Biochemist: This site on a Nocardia nuclear transport factor 2 family protein is crowded with carboxylates, with some arginines and small hydrophobic patches among them. How does a 64-residue minibinder grip a surface that water already solvates so well?

Target sequence: MSEPERTRHLYADLQHFYAAQMRLLDDGFAEEWAATFEPDGSLVQSHRSSARKGRADIADGLRRTVERLRASGTVRRHWIGNITIENDSAAADVIHTRYYALIVESDGEQAPRVHLSADIRDQLVPDRHTWLVRERTITHDPVPTTTPGK

Starting binder: MNEELLKEAEALRDALIALGDIKDAQGGKFTPEQRKAYVETFEAYVKLAAEIGMDKVVEYLKSK

In silico complex, binder last:
């Protein structure tokens, strides 16, 4: 297999990985979503003071979010795209990716809305026939806090 | 498909949820013994789910 063909196969596999991962997240399967991280994996979010580390903390975070969304009747969907492989060398086992995410919410009272926009960077480690996230870094795009539409 | 394996996976998942509830009830931290049990149970769940196929485990869980 040529190097360009190998890169195309890798990209297609990554797209499937992310599609499956985001489906677990959106459907509220917190333990299964956390299983896509390494056992001691990290989730770093720019709006939080500390990272979630380890599958227990990562799963707990999503479970709390699922409970809030269920209580408010809110459906949330993660749309991702513009995925690039950021590795300096094709020989590296750890895959570095960067992508954008939009979180769209619908609550049945208003039109669907973009709740959050983010720039995401992942370190992915091979595991069996898929990957595990070693570290996910989410940089949230700014939102108005004091002077909307000034 | 081996329904016995699916029920075993569900039992491991239920144990993870139960340990998480215990953590919450005691201030959000595991004891060292509980953390060890959680890690071992999670690894067992992931291994079994990989043997079955995670998609099939999720389908089973949705049917419950």

Structural biologist: The structures and binding effects here are all computed and would need experimental confirmation. In the starting model, binder Arg13 on helix 1 pairs with target Glu31 and Glu32. On binder helix 2, Phe42 rests against target Glu31, Ala34, Ala35 and Arg55, while Tyr45 hydrogen-bonds to target Glu32. Binder helix 3 covers target Phe29.

Biochemist: Is E43A, in helix 2, likely to gain or lose affinity?

Structural biologist: It is predicted to lose a great deal. Neither glutamate nor alanine holds a steady target contact, yet the binder shifts its pose. The contacts don't explain the loss, and the starting design remains the baseline.

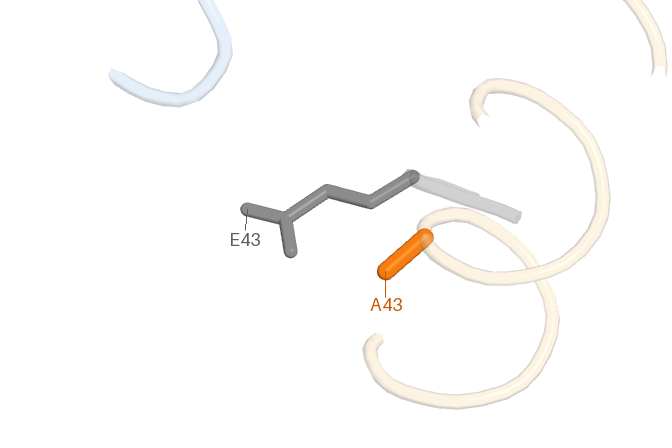
Binder replacement E43A, with no target residue near enough to draw; close-ups show old side chains gray, new ones orange and target residues blue. Throughout, dashed lines are the polar contacts of just the one model drawn; only those that persist from model to model count as bonds in the text.

Biochemist: Is binding diminished with E8R in helix 1 plus V39K in helix 2?

Structural biologist: No, the prediction is enhanced binding, so this becomes the baseline. Neither position steadily contacts the target before or after. Added positive charge may suit the acidic surface, but neither replacement can be credited alone.

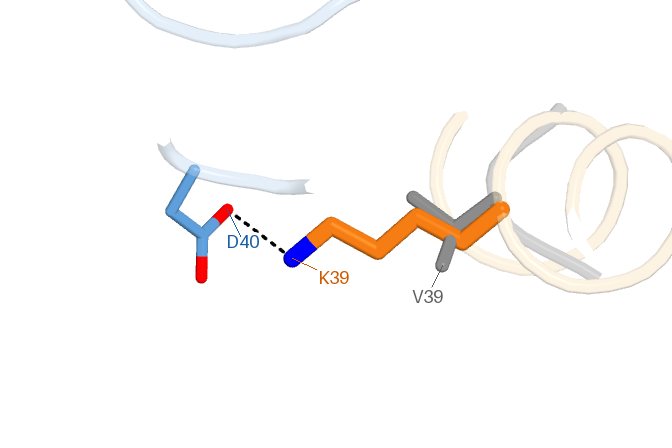
V39K with target Asp40.

Biochemist: What is your verdict on L16H in helix 1 with V46Y in helix 2: help, hindrance or neither?

Structural biologist: A large predicted hindrance, so we drop both. Histidine grazes target Glu31 as leucine does. Valine only brushes target Ala35, Arg55 and Arg128, whereas tyrosine presses against Glu31, Ala35 and Arg55 and hydrogen-bonds to the Glu31 backbone. But the pose shifts, and binder Tyr38 leaves target Ala56, so the extra bulk may disturb the fit.

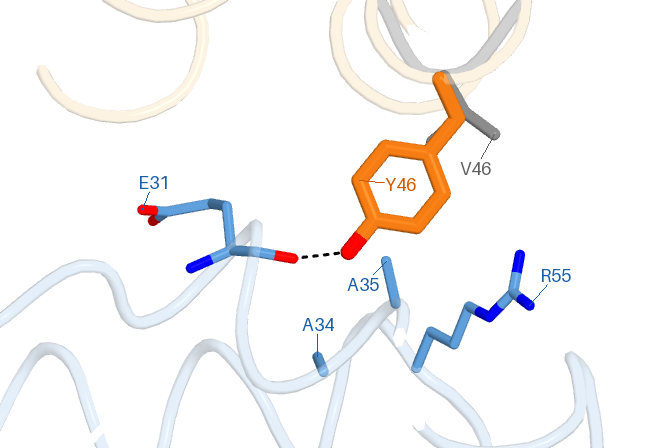
V46Y with target Glu31, Ala34, Ala35 and Arg55, the old binder overlaid on the new pose.

Biochemist: Would ordering R13N in helix 1 with L61P in helix 3 give me a better binder?

Structural biologist: No, a far worse one by prediction, with no reliable docking. Asparagine lacks the charge for arginine's salt bridges to target Glu31 and Glu32. Proline replaces a leucine lying on target Phe29 and tends to break helices. Either could be responsible, and neither stays.

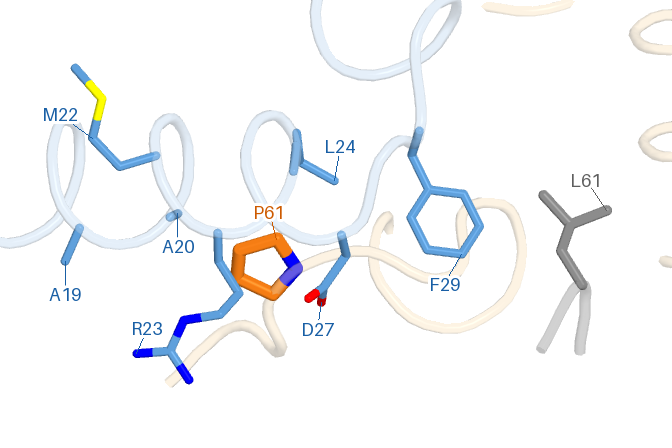
L61P overlaid on the earlier pose, with target Leu24, Asp27 and Phe29.

Biochemist: Give me a call on D24K in helix 1: keep, cut or indifferent?

Structural biologist: Keep; predicted binding improves, making this the baseline. Aspartate pairs with target Arg64 but sits close to the like charge of target Asp60. Lysine gives up both and lightly touches target Glu67, while binder Lys23 gains a salt bridge to target Asp57. Relieving repulsion and gaining that bridge probably outweigh the lost pair.

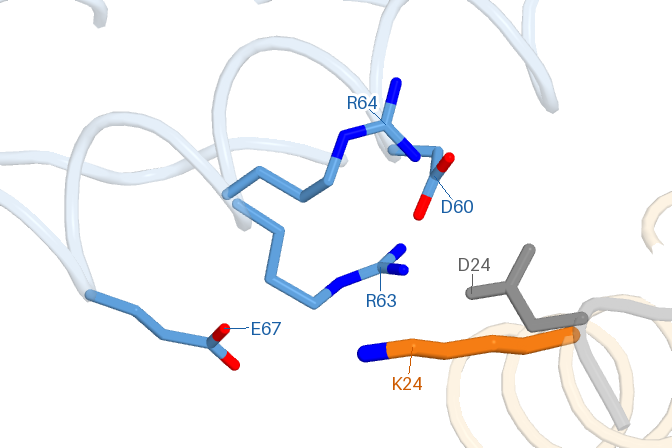
D24K with target Asp60, Arg63, Arg64 and Glu67.

Biochemist: How is affinity likely to move with K23W, next door?

Structural biologist: Sharply down in the prediction, with no dependable pose, so lysine stays. Tryptophan cannot form the salt bridge to target Asp57, and its large ring probably suits that charged patch poorly.

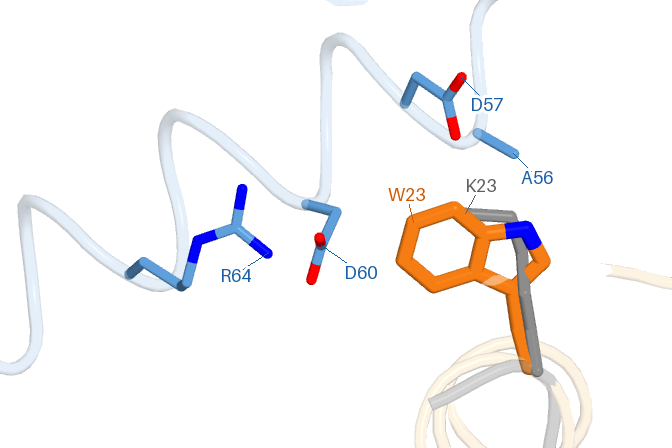
K23W overlaid on the earlier pose, with target Ala56, Asp57, Asp60 and Arg64.

Biochemist: Does K23Y together with V46L diminish binding?

Structural biologist: Yes, predicted binding is greatly diminished, and the docking is uncertain. Another aromatic removes the charge facing target Asp57, while leucine enlarges the side chain beside target Ala35 and Arg55. Both may contribute, and the baseline stands.

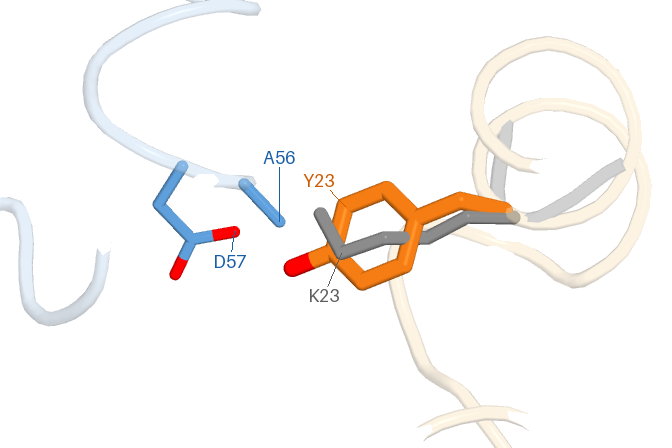
K23Y overlaid on the earlier pose, with target Ala56 and Asp57.

Biochemist: Is L16Q with K62L, in helix 3, a help or a hindrance?

Structural biologist: A major hindrance, as modelled, so both go. Glutamine only skims target Glu31, where Leu16 sits snugly. Leucine at 62 preserves lysine's contact with target Phe29 but loses its salt bridge to target Asp27. Lysine offers both a hydrocarbon stem and a charged tip, though this variant cannot isolate their worth.

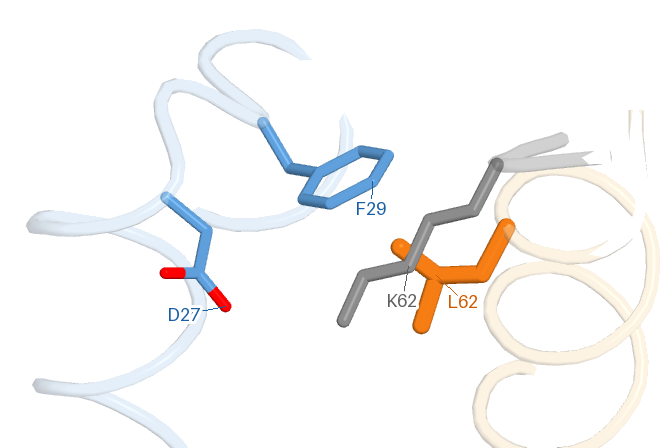
K62L with target Asp27 and Phe29.

Biochemist: Would I get a better binder from Y38W and V46I, both in helix 2?

Structural biologist: No, expect a much worse one; we keep neither. Tryptophan retains tyrosine's contact with target Ala56 and adds Arg55, and isoleucine meets target Ala35 more fully than valine. However, binder Phe42 loses target Ala34. Together the larger side chains may crowd this face.

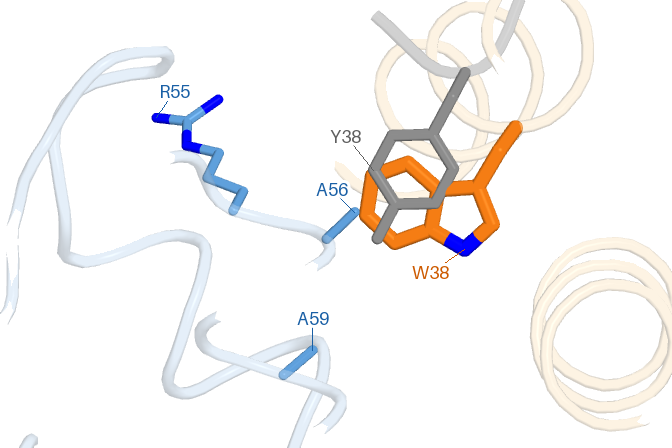
Y38W with target Arg55, Ala56 and Ala59.

Biochemist: Keep or cut F42W, in the middle of helix 2?

Structural biologist: Cut; computed binding worsens. Tryptophan still meets target Glu31, Ala34 and Arg55 but loses phenylalanine's contact with Ala35. The smaller ring seems to fit this shallow surface better.

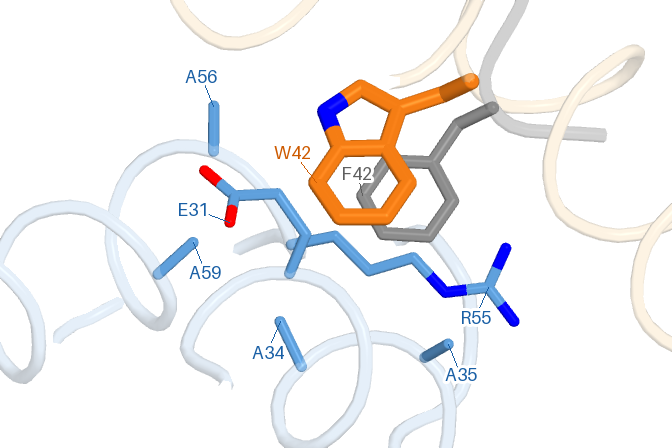
F42W with target Glu31, Ala34, Ala35, Arg55, Ala56 and Ala59.

Biochemist: Assess V46K with I52M, at the end of helix 2: gain or loss?

Structural biologist: A large predicted loss, without a trustworthy pose, so the baseline holds. Ile52 has no steady target contact to lose. Lysine at 46 would put a long, positive side chain near target Arg55, which could repel it, but methionine might also disturb the binder's own fold.

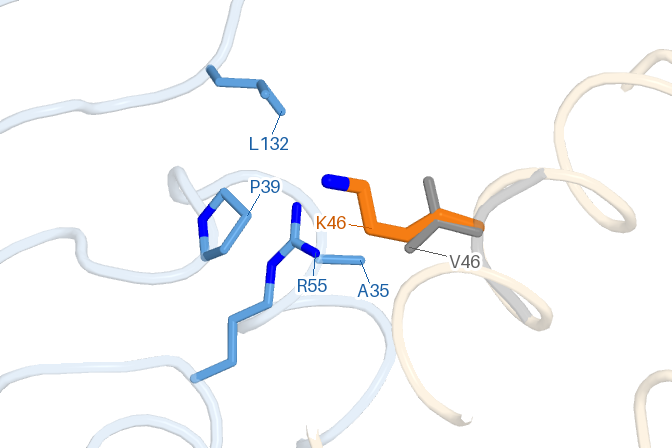
V46K overlaid on the earlier pose, with target Ala35, Pro39, Arg55 and Leu132.

Biochemist: Is binding diminished by L61F?

Structural biologist: No, it is predicted to be about the same, and leucine stays. Phenylalanine trades leucine's close contact with target Phe29 for glancing ones with Phe29 and Glu32, and binder Arg13 loses its bridge to target Glu31. The position apparently tolerates another hydrophobic residue without benefit.

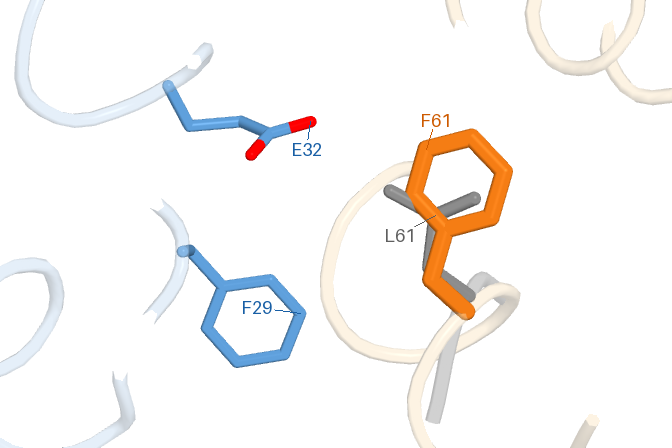
L61F with target Phe29 and Glu32.

Biochemist: And your verdict on Y38N with K39R?

Structural biologist: Neither help nor hindrance in the prediction, so the baseline is unchanged. Asparagine loosens the contact with target Ala56, while arginine forms a salt bridge with target Asp40, which lysine only grazes here. Binder Lys24 pairs with target Glu67 and binder Val46 settles against target Ala35, but binder Phe42 loses target Ala34 and Ala35. Gains and losses may cancel.

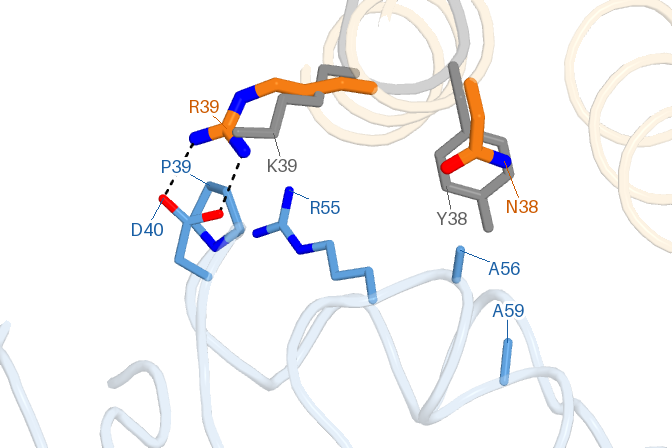
Y38N and K39R with target Pro39, Asp40, Arg55, Ala56 and Ala59.

Biochemist: Should I order V58L with K62R, both in helix 3, for a better binder?

Structural biologist: No, the predicted binder is worse, and we drop both. Leucine extends valine's contact with target Phe29 to Leu24 and Glu32, and arginine retains lysine's contacts with target Asp27 and Phe29. Binder Lys24 moves near target Arg64, a possible repulsion, but the contacts don't clearly explain the loss.

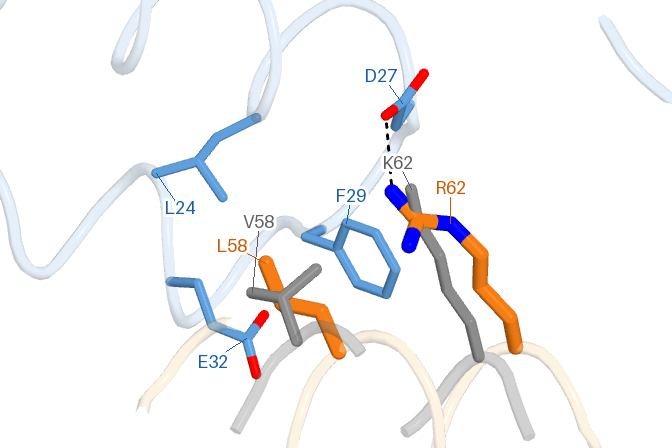
V58L and K62R with target Leu24, Asp27, Phe29 and Glu32.

Biochemist: What is your call on L6F in helix 1 with M54Y in helix 3?

Structural biologist: Cut; predicted binding worsens greatly, and no convincing pose emerges. Leu6 has no steady target contact, while Met54 lies against target Glu32. A rigid tyrosine may not fit where flexible methionine does, though the replacements are confounded.

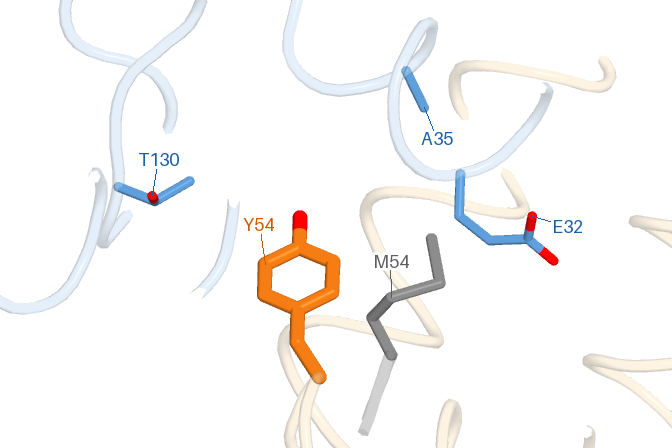
M54Y with target Glu32, Ala35 and Thr130.

Biochemist: Is Y38V with Y45W, both in helix 2, likely to raise or lower affinity?

Structural biologist: The prediction lowers it steeply and leaves the docking unresolved, so both tyrosines stay. Valine shortens the side chain covering target Ala56, and tryptophan removes the hydroxyl available to bond with target Glu32. Since a smaller residue at 38 is tolerated alongside K39R, I suspect position 45, without proof.

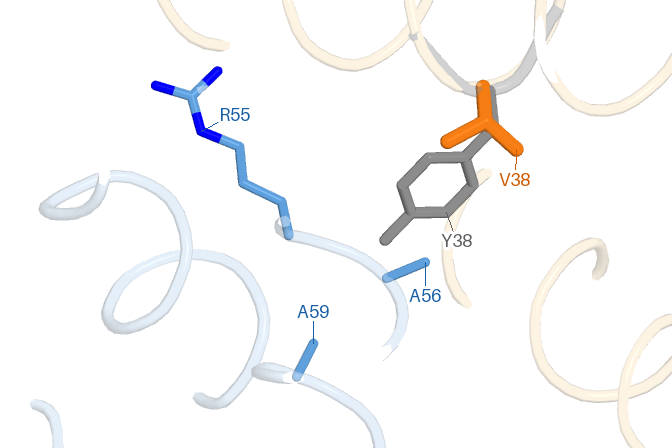
Y38V overlaid on the earlier pose, with target Arg55, Ala56 and Ala59.

Biochemist: Is binding diminished by D14S in helix 1 combined with E43A?

Structural biologist: No, it is enhanced in the prediction, and this is the new baseline. Neither position holds a steady target contact before or after. Shedding negative charge may help near an acidic target, yet E43A alone is strongly unfavorable in the starting design. Its effect may depend on the surrounding sequence, or D14S may carry the gain.

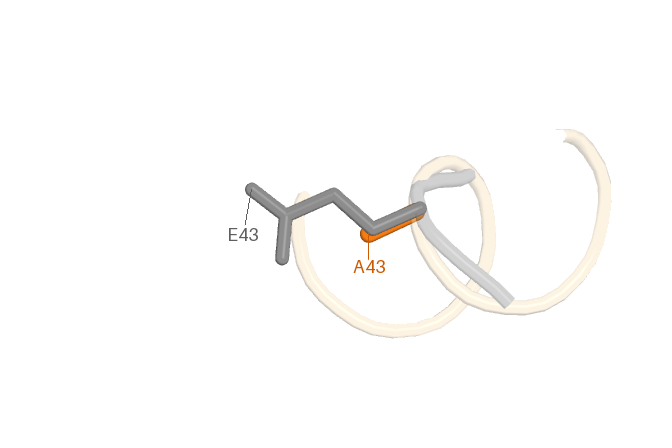
E43A, with no target residue near enough to draw.

Biochemist: Does V46L on its own help or hinder?

Structural biologist: It is a predicted hindrance, so valine stays. Leucine sits more firmly on target Ala35 but gives up valine's light contacts with Arg55 and Arg128. Binder Leu16 loses target Glu31, binder Phe42 loses target Ala34, and binder Lys24 approaches target Arg64. Extra bulk here seems to unsettle the wider interface.

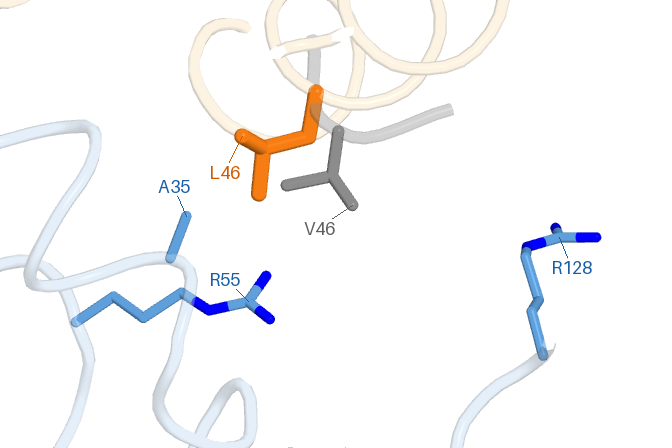
V46L with target Ala35, Arg55 and Arg128.

Biochemist: Would ordering L6F alone give me a better binder?

Structural biologist: No, an equivalent one by prediction, so leucine stays. Neither side chain steadily contacts the target. That points toward M54Y as the trouble in their earlier pairing, although the baseline has since changed.

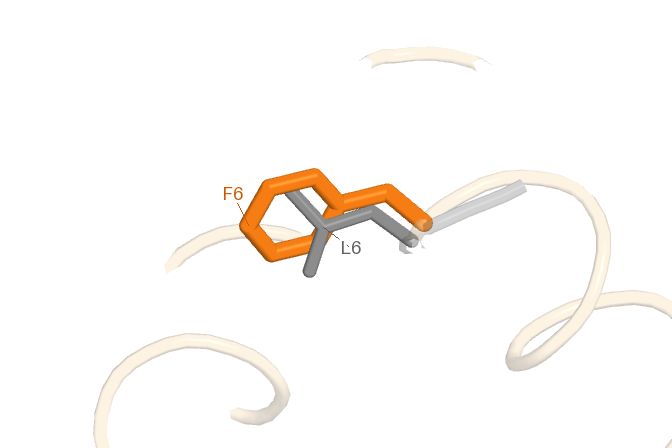
L6F, with no target residue near enough to draw.

Biochemist: Which design comes out best overall?

Structural biologist: The one carrying E8R, D14S, D24K, V39K and E43A. It is predicted to bind far better than the start, with a confidently modelled interface.

Final binder: MNEELLKRAEALRSALIALGDIKKAQGGKFTPEQRKAYKETFAAYVKLAAEIGMDKVVEYLKSK

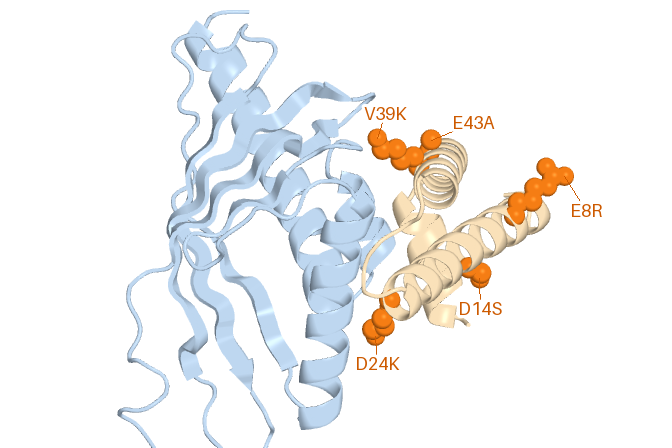
The whole final complex, target pale blue and binder pale orange, with side chains that differ from the start as orange spheres.

Biochemist: So what does this target want from a binder?

Structural biologist: The predictions favor positive side chains facing its carboxylates. Binder Arg13 pairs with target Glu31 and Glu32, Lys23 with Asp57, Lys24 with Glu67, Lys39 with Asp40, and Lys62 with Asp27. Positions 23 and 24 have the clearest support, from single replacements. Every retained replacement also makes the binder's net charge more positive, though that alone guarantees nothing.

Among those charges, the predictions favor closely fitting uncharged residues. Binder Phe42 covers the patch around target Ala34 and Ala35, with a small valine at 46 alongside. Binder Leu16 and Ile17 meet target Glu31, Tyr45 and Met54 meet Glu32, Phe30 and Tyr38 cover Ala56, and Val58 and Leu61 cover Phe29.

They disfavor an aspartate at binder position 24, aromatics at 23, extra bulk at 42 or 46, and probably proline in helix 3. A larger side chain that touches more of this target often comes with lost contacts elsewhere, so judge each replacement by the whole interface.